# Designing a minibinder for a UspA-family universal stress protein

## The starting design

The starting design is a 78-residue minibinder that lays its fourth strand alongside a strand of the target, a nucleotide-binding universal stress protein of the UspA family. All structures and binding outcomes here are computed predictions, and none has been measured experimentally.

Target: MTGLFERIVLPVVTEEDAETTCDAALDRVADADGRVVAVHVVEKGGGIPDKASVEQREERADEIFSVVTDRCDAAGVPVETKLTYGTDIADAIFDVAEDVDATAIVFSPRHGSRWIQLLTGDVAHSLVTKSDRPIVVLPDTEAN

Starting design: SEEDELGIFYAFLQKNEELVEKYDEFFDEKVDEYEKEIEEYGIYYRFKGTLKEFEEIYEELLEEFGMENFSIVFIMEN

Predicted structure:
């Protein structure tokens, strides 16, 4: 049986959520002899004008990805990073998951379950109702 | 360890008149206790279990119904 943590997609938005998700997930990935694909989606064509240059967006993505790659390297976990663009964040995540044949899409809340609160939003609803593969929401270790 | 970690499953199964009775039969057979909520486009089945049970149930759902008929979320508890 293929394990859920053998090839995971980690959606990351900021350095902080990348830290939280890696801290929650990487021991599980290492135990599965698995690997990580970190995904950062740059929203375009939405209600918010794009004010950053392509270079600035790539530099910001590199900063976020460095958090993931540093932690994966320390854990001995192979890692890829994917910067992608889209008008629908969930669809962009699904496209990456399909391209890499992910066994799961994995994320964890930060600062009081912020990712869980997004489960009531359009992105989280789309992930729950449209995913063709498992979604794993990891515990918020600071939820006290 | 990770295979004993507990959580809550949400399995959303798409409304399909040919499959609806099979959905209930599946969960009646595989899960001791579940809650069921009927929505406009499908049925949520909510139940507690371990990560190992999540992996097993996902594989069985996939084999029985195919990936176009369900999605599944596991929210791990701490």
């Amino acid at each position: 049986m293929t394990g859920l943590f053998e090839r995971i997609v980690l959606p990351v938005v900021t350095e902080e959520d990348a830290e939280t998700t890696c801290d929650a997930a990487l021991d599980r990935v290492a135990d599965a002899d698995g690997r990580v694909v970190a995904v950062h989606v740059v929203e375009k064509g939405g209600g918010i004008p794009d004010k950053a240059s392509v270079e600035q967006r790539e530099e910001r993505a590199d900063e976020i990805f460095s958090v993931v790659t540093d932690r994966c390297d320390a854990a001995g976990v192979p890692v890829e990073t994917k910067l992608t663009y889209g008008t629908d964040i969930a669809d962009a995540i699904f496209d990456v998951a399909e391209d890499v044949d992910a066994t799961a899409i994995v994320f964890s809340p930060r600062h009081g379950s912020r990712w869980i609160q997004l489960l009531t939003g359009d992105v989280a609803h789309s992930l729950v109702t449209k995913s063709d593969r498992p979604i794993v929401v990891l515990p918020d270790t600071e939820a006290n | 360890s990770e295979e004993d970690e507990l959580g809550i499953f949400y399995a959303f199964l798409q409304k399909n008149e040919e499959l609806v009775e099979k959905y209930d039969e599946f969960f009646d057979e595989k899960v001791d206790e579940y809650e069921k909520e009927i929505e406009e486009y499908g049925i949520y089945y909510r139940f507690k279990g371990t990560l190992k049970e999540f992996e097993e149930i996902y594989e069985e759902l996939l084999e029985e119904f195919g990936m176009e008929n369900f999605s599944i979320v596991f929210i791990m508890e701490n």

Binder Ile72, Phe74 and Met76 form backbone hydrogen bonds with target Ile135 and Val137. The binder's second helix covers target Met1, Leu4, Phe5 and Pro134, while binder Phe12 rests against target Thr129 and binder Glu5 forms a salt bridge with target Arg28. Each candidate makes substitutions in the best design so far and is compared with it.

## The paired strands and helix 2

The first candidate, Glu2Ala + Ile75Ala + Glu77His, is computed to be strongly unfavorable and has no reliable binding pose. Binder Glu2 and Glu77 make little or no contact, but Ile75 lies against target Val137. Losing that hydrophobic side chain is a plausible cause, though it is not tested separately.

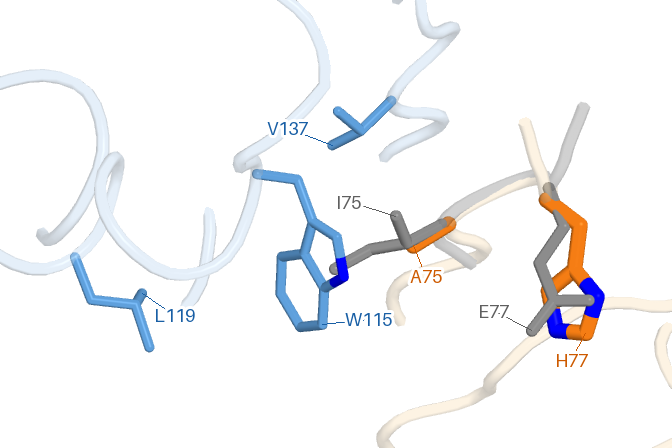
Ile75Ala and Glu77His with target Trp115, Leu119 and Val137, showing old side chains in gray, new ones in orange and target residues in blue. The close-ups each come from a single predicted structure, whose polar contacts are dashed; the text counts only contacts that most of the models share.

With Glu55Ala alone, predicted affinity decreases sharply, and the binder can no longer be placed with confidence. Glu55, in helix 2, lies against target Leu4. That modest contact hardly explains so large a loss, so the carboxylate may also matter beside the target's N-terminus.

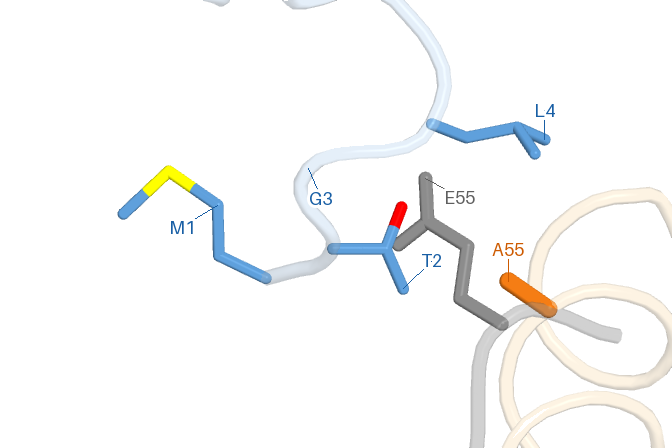
Glu55Ala beside target Met1, Thr2, Gly3 and Leu4.

Phe70Thr + Ile72Val + Phe74Pro underperforms badly in silico, leaving the pose uncertain. Binder Phe70 only grazes target Ser131, whereas Ile72 and Phe74 pair with the target strand. Proline lacks a backbone NH and fits poorly within a sheet, making it the likeliest culprit.

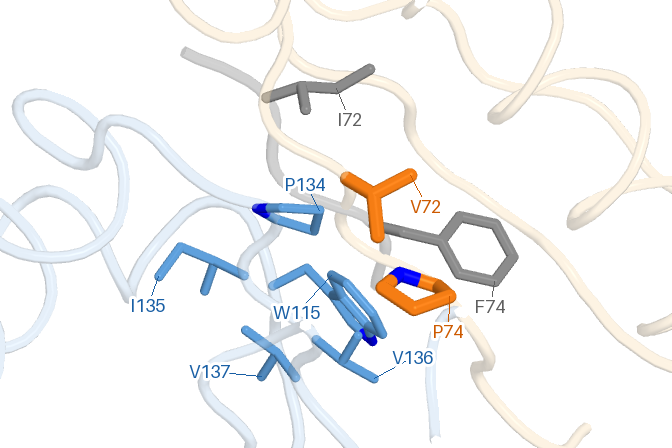
Phe74Pro and Ile72Val near target Pro134, Ile135, Val136 and Val137.

## Strand 1 and the loop before strand 4

Phe12Ser is computed to be unfavorable. The binder's phenyl ring covers target Thr129, and serine makes no lasting contact in its place. Binder Tyr10 takes up Thr129, and binder Ile8 and Arg46 reach target Trp115, but binder Phe54 leaves target Leu4 and Pro134. A large side chain at position 12 seems to steady the arrangement.

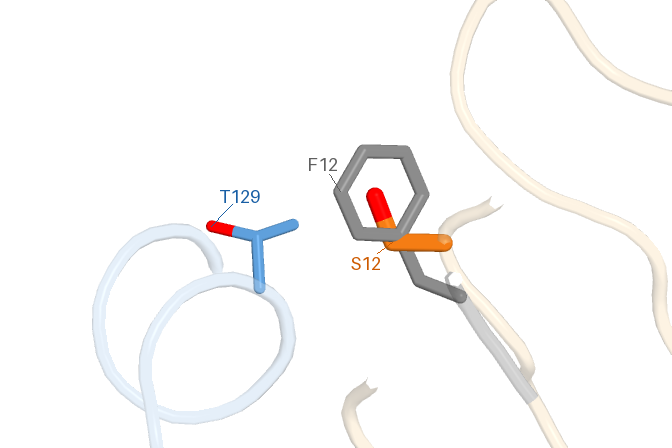
Phe12Ser beside target Thr129.

With Phe12Tyr + Met67Lys, predicted affinity increases, and both substitutions are carried forward. Tyrosine keeps the ring against target Thr129 and also reaches Val128. Lysine preserves methionine's contact with target Asp132 and adds a salt bridge, despite the nearby positive charge of target Arg133. Either substitution, or both, could supply the gain.

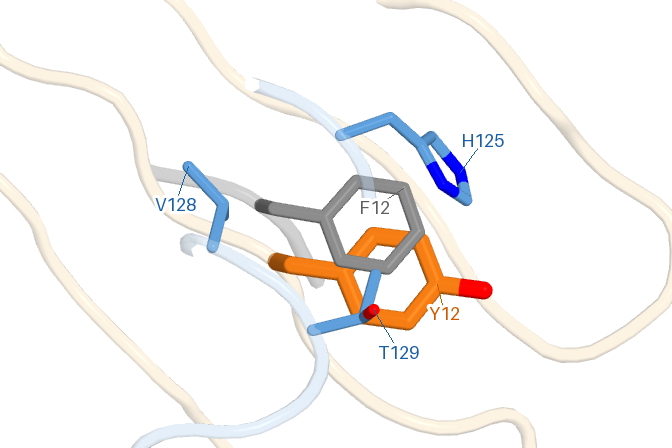
Phe12Tyr with target His125, Val128 and Thr129.

## Strand 4 and its surroundings

Glu55Ile + Phe70Tyr + Ser71Arg is computed to be highly unfavorable, with no dependable pose. Binder Ser71 sits close to the target, hydrogen bonding to the backbone of Val128 and Ser131, where arginine may be too large. The candidate also removes the carboxylate at position 55, as Glu55Ala does.

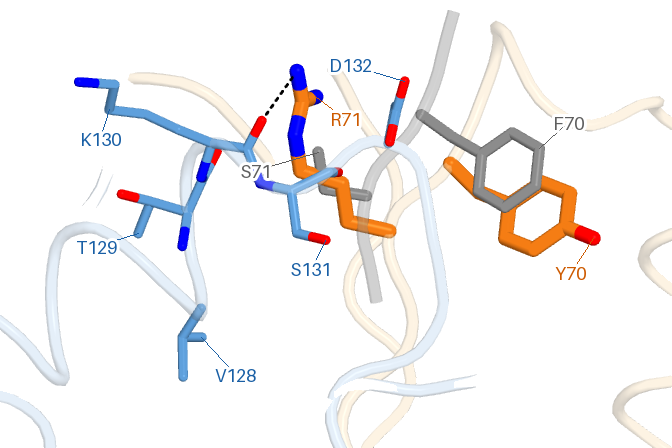
Ser71Arg and Phe70Tyr along target residues Val128 to Asp132.

Val73Thr outperforms in silico and joins the best design so far. Threonine has valine's branched shape, with a hydroxyl replacing one methyl group. It keeps the contact with target Ile135 and gives up Val128, while binder Ser71 gains contact with target Thr129 and a hydrogen bond to its backbone. The benefit may come from this neighbor seating better.

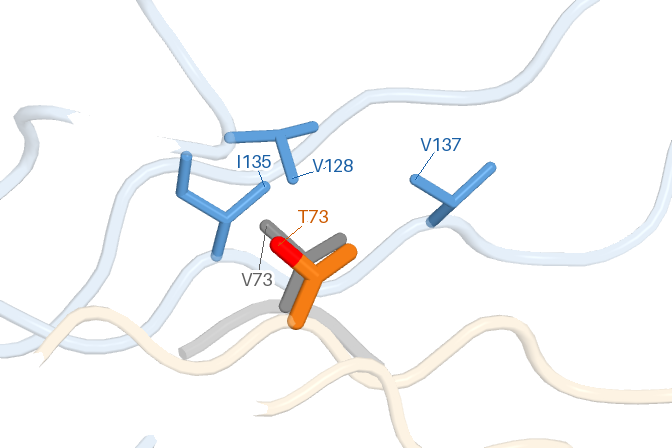
Val73Thr with target Val128, Ile135 and Val137.

Predicted affinity decreases steeply with Tyr58Lys + Ser71Phe + Ile72Lys, and the pose becomes unreliable. Phenylalanine cannot reproduce the side-chain hydrogen bonding of binder Ser71 to the backbone of target Thr129, Lys130 and Ser131. The lysines remove the Tyr58 ring from target Pro134 and put a charge in the pairing strand. Any of these could hurt.

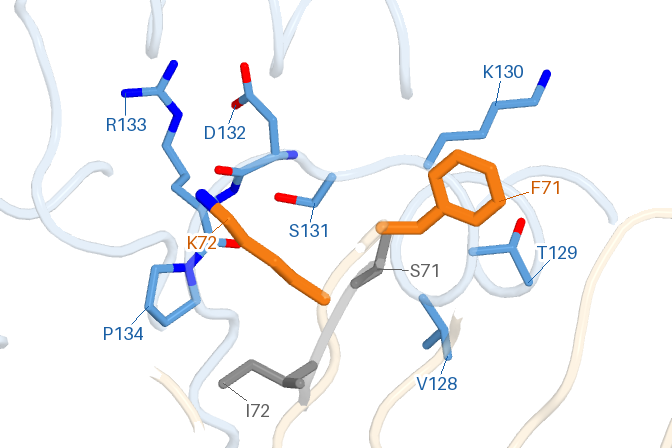
Ser71Phe and Ile72Lys, overlaid on the earlier design's pose, along target residues Val128 to Pro134.

Leu51Asp + Ser71Glu + Phe74Met also underperforms severely in silico and yields no trustworthy pose. Aspartate places a charge near hydrophobic target Leu4 and Phe5, which binder Leu51 brushes. Glutamate replaces the compact Ser71 hydroxyl with a group that cannot donate hydrogen bonds to backbone carbonyls. Methionine should still allow strand pairing, so suspicion falls mainly on the acids.

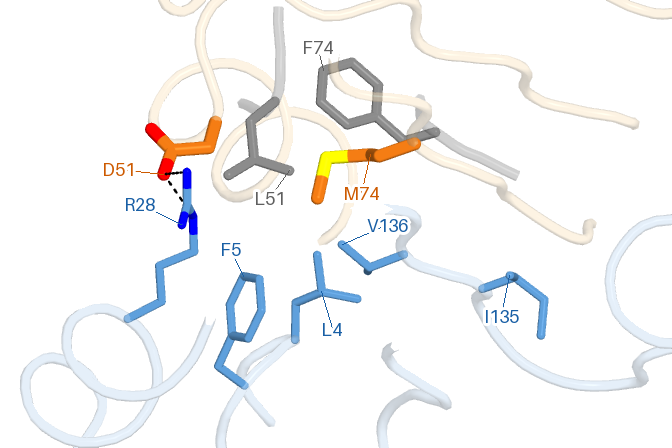
Phe74Met and Leu51Asp with target Leu4, Phe5, Arg28, Ile135 and Val136.

For Tyr12Thr + Tyr58Val + Glu59Lys, predicted affinity decreases greatly. Binder Val58 still meets target Pro134, and binder Lys59 still meets target Met1, but threonine at position 12 loses target Thr129. This echoes Phe12Ser, although the smaller side chain at 58 and the charge reversal at 59 may contribute.

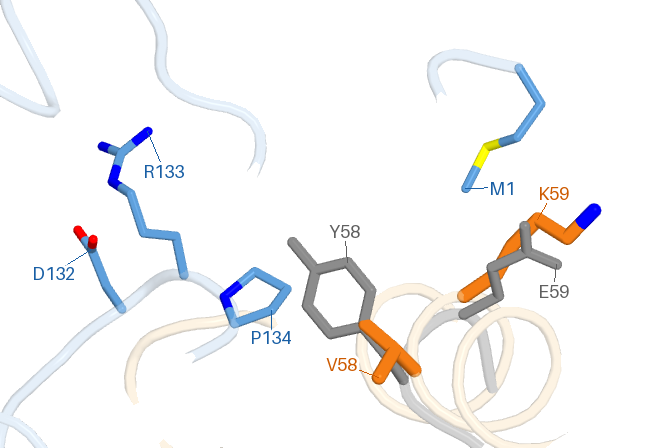
Tyr58Val and Glu59Lys with target Met1, Asp132, Arg133 and Pro134.

Ser71Tyr + Met76Asp is computed to be very unfavorable, and its placement on the target is uncertain. Binder Met76 lies against target Arg28, Leu138 and Pro139, a largely nonpolar surface that probably suits aspartate poorly despite the arginine. Tyrosine again brings bulk to the close-fitting Ser71 site.

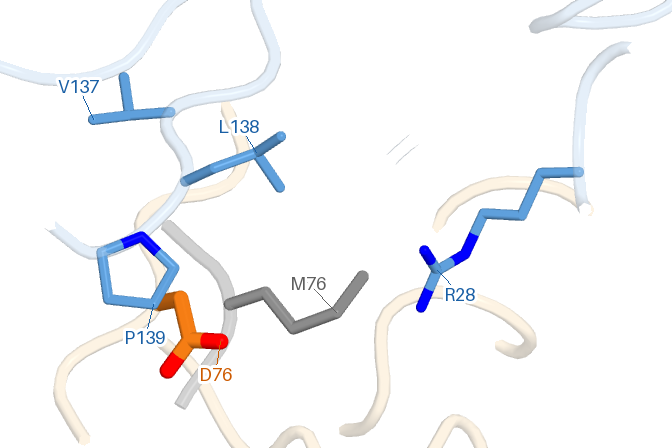
Met76Asp with target Arg28, Val137, Leu138 and Pro139.

Tyr12Phe + Lys67Asp + Thr73Val underperforms by a wide margin in silico. Positions 12 and 73 return to their starting residues, and valine regains target Val128. At position 67, the salt bridge to target Asp132 gives way to a faint contact between like charges. Repulsion probably adds to the cost of undoing Val73Thr.

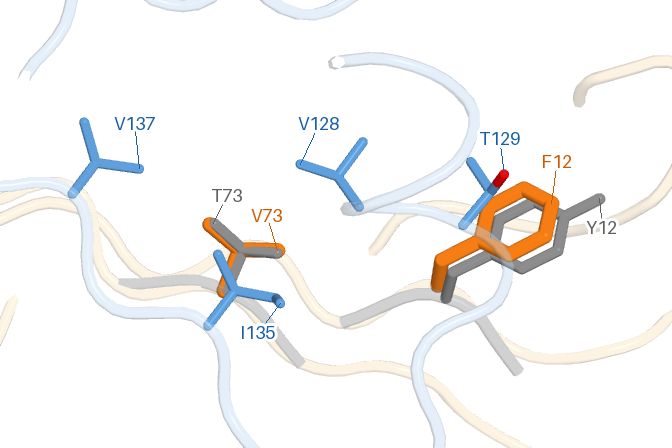
Thr73Val and Tyr12Phe with target Val128, Thr129, Ile135 and Val137.

## Helix 2 and the end of strand 4

Glu55Asp + Phe74Leu leaves predicted affinity about the same and is not kept. Aspartate trades contact with target Leu4 for contact with Met1 and hydrogen bonds to the backbone of Met1 and Thr2. Leucine preserves the strand pairing. Set beside the alanine and isoleucine candidates, this suggests that an acid at position 55 matters more than its exact length.

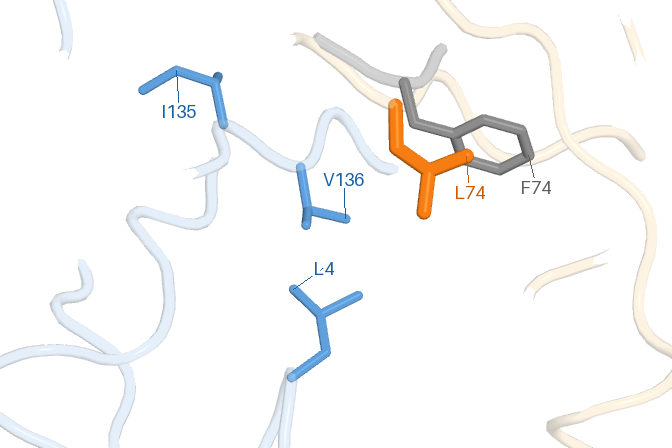
Phe74Leu with target Leu4, Ile135 and Val136.

Phe54Tyr + Tyr58Trp is computed to be unfavorable. Binder Tyr54 adds a hydrogen bond to the backbone of target Ile135, and Trp58 spreads from target Pro134 onto Asp132 and Arg133. However, binder Ile72 loses its own backbone bond to Ile135, and binder Glu59 leaves target Met1. The larger side chains seem to gain contacts at the expense of strand pairing.

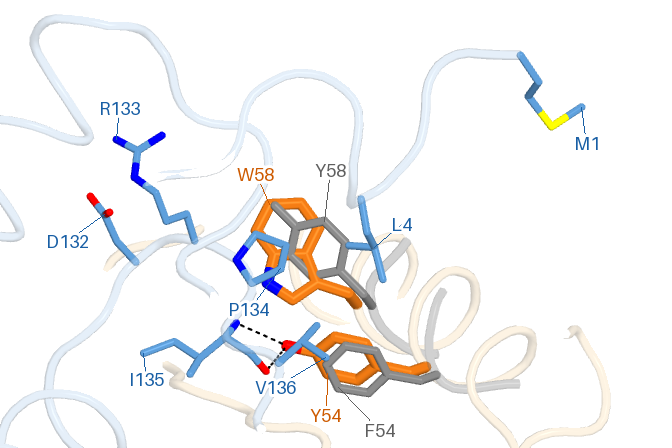
Phe54Tyr and Tyr58Trp with target Met1, Leu4 and residues Asp132 to Val136.

Met76Leu is computed to be essentially neutral, so the best design so far stands. Leucine keeps the backbone bond to target Val137 and the contacts with Leu138 and Pro139, but no longer reaches Arg28. Either hydrophobic side chain appears to serve.

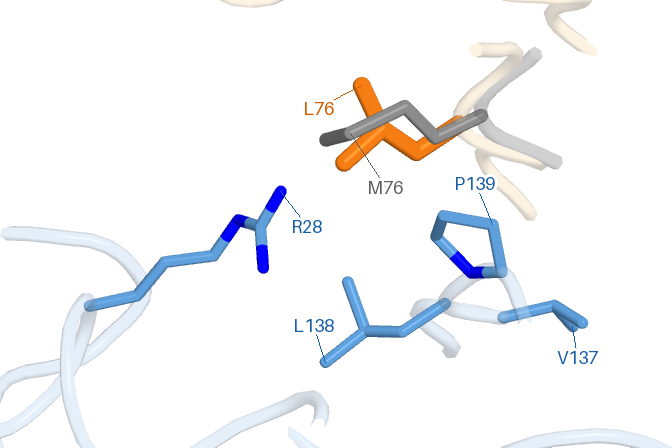
Met76Leu with target Arg28, Val137, Leu138 and Pro139.

## Strands 3 and 4

With Thr73Met + Phe74Arg + Ile75Leu, predicted affinity decreases markedly. Binder Met73 extends to target Ala124, Leu127 and Val128, Leu75 reaches target Leu119, and Arg74 adds a hydrogen bond to the backbone of target Val137. Yet the binder shifts, losing its salt bridges to target Arg28 and Asp132. The new contacts apparently do not repay that displacement.

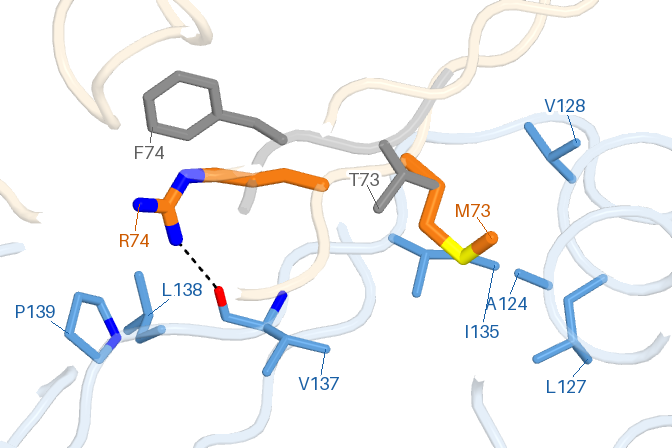
Phe74Arg and Thr73Met with target Ala124, Leu127, Val128, Ile135 and Val137.

Gly42Ile underperforms in silico. Neither residue makes steady contact with the target from this position in strand 3, so the contacts offer no explanation. Glycine may permit a local backbone shape that isoleucine disfavors.

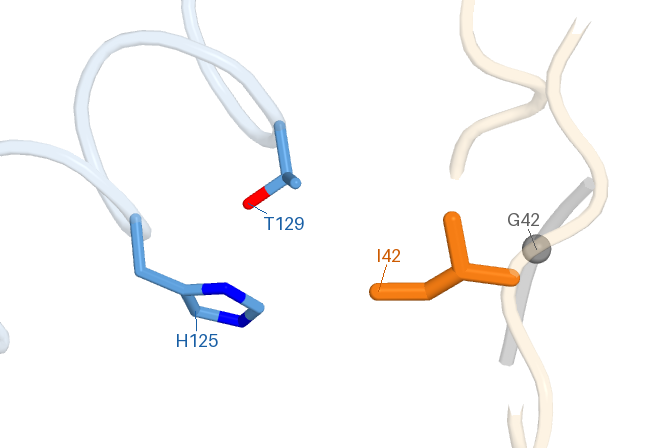
Gly42Ile with target His125 and Thr129.

Thr73Ile is computed to be unfavorable. Isoleucine touches target Leu127 and Val128 as well as Ile135, but binder Ser71 loses its hold on target Thr129, and the Lys67 salt bridge to target Asp132 breaks. Together with the valine and methionine candidates, this suggests that extra hydrophobic contact here comes at the cost of nearby polar interactions.

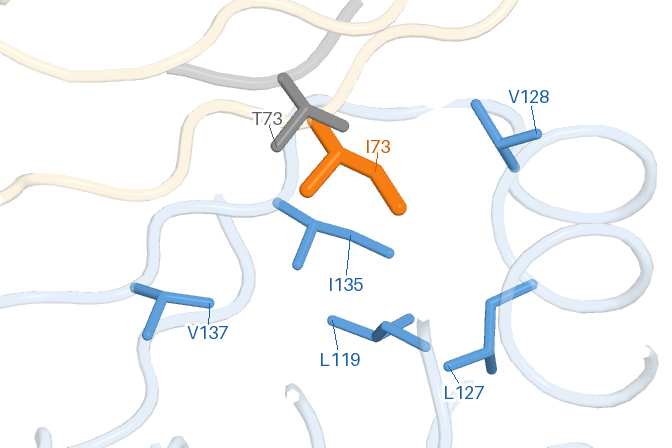
Thr73Ile with target Leu119, Leu127, Val128, Ile135 and Val137.

Asp4Lys + Ile72Ala + Met76Leu outperforms in silico, and all three substitutions are kept. Binder Lys4 makes no steady contact, Ala72 retains the backbone bond to target Ile135, and Leu76 now lies against target Val136. Binder Phe74 takes over target Leu4 and Pro134 from Phe54, perhaps using room freed by alanine. Met76Leu alone is neutral, so the gain probably involves the other substitutions, whose effects cannot be separated.

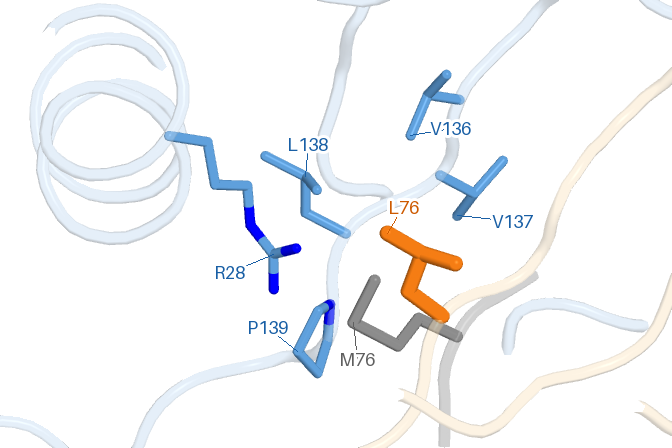
Met76Leu with target Arg28, Val136, Val137, Leu138 and Pro139.

## The complete interface

The best design overall carries Asp4Lys + Phe12Tyr + Met67Lys + Ile72Ala + Val73Thr + Met76Leu. Its predicted affinity increases greatly over the starting design, and its interface is modelled with confidence.

Final design: SEEKELGIFYAYLQKNEELVEKYDEFFDEKVDEYEKEIEEYGIYYRFKGTLKEFEEIYEELLEEFGKENFSATFILEN

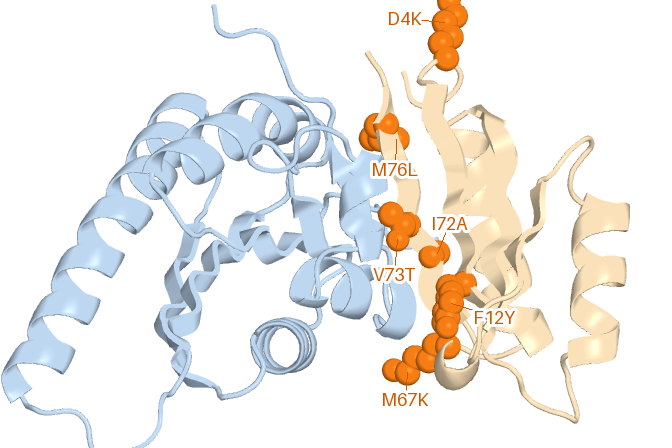
The final complex, with the target in pale blue, the binder in pale orange and side chains that differ from the start as orange spheres.

The predictions favor a binder whose positions 72, 74 and 76 pair through the backbone with target Ile135 and Val137. Alanine suffices at 72, while hydrophobic side chains at 74, 75 and 76 cover target Leu4, Trp115, Pro134, Val136 and Val137. Small hydroxyl-bearing residues suit the preceding stretch: serine at 71 for the backbone of target Thr129 to Ser131, and threonine at 73 against target Val128 and Ile135.

Around this strand, the favored designs have an aromatic ring at position 12 over target Thr129, an acid at 55 beside the target's N-terminus, and tyrosine at 58 against target Pro134. Binder Lys67 and Glu5 complement the charges of target Asp132 and Arg28.

The predictions argue against shrinking position 12, removing the acid at 55, or placing isoleucine at 42 or 73. With less certainty, because they appear only in combinations, they also disfavor larger residues at 71, proline at 74 and aspartate at 51, 67 or 76. Added contacts tend to be computed as unfavorable when they disturb the strand pairing or the salt bridges.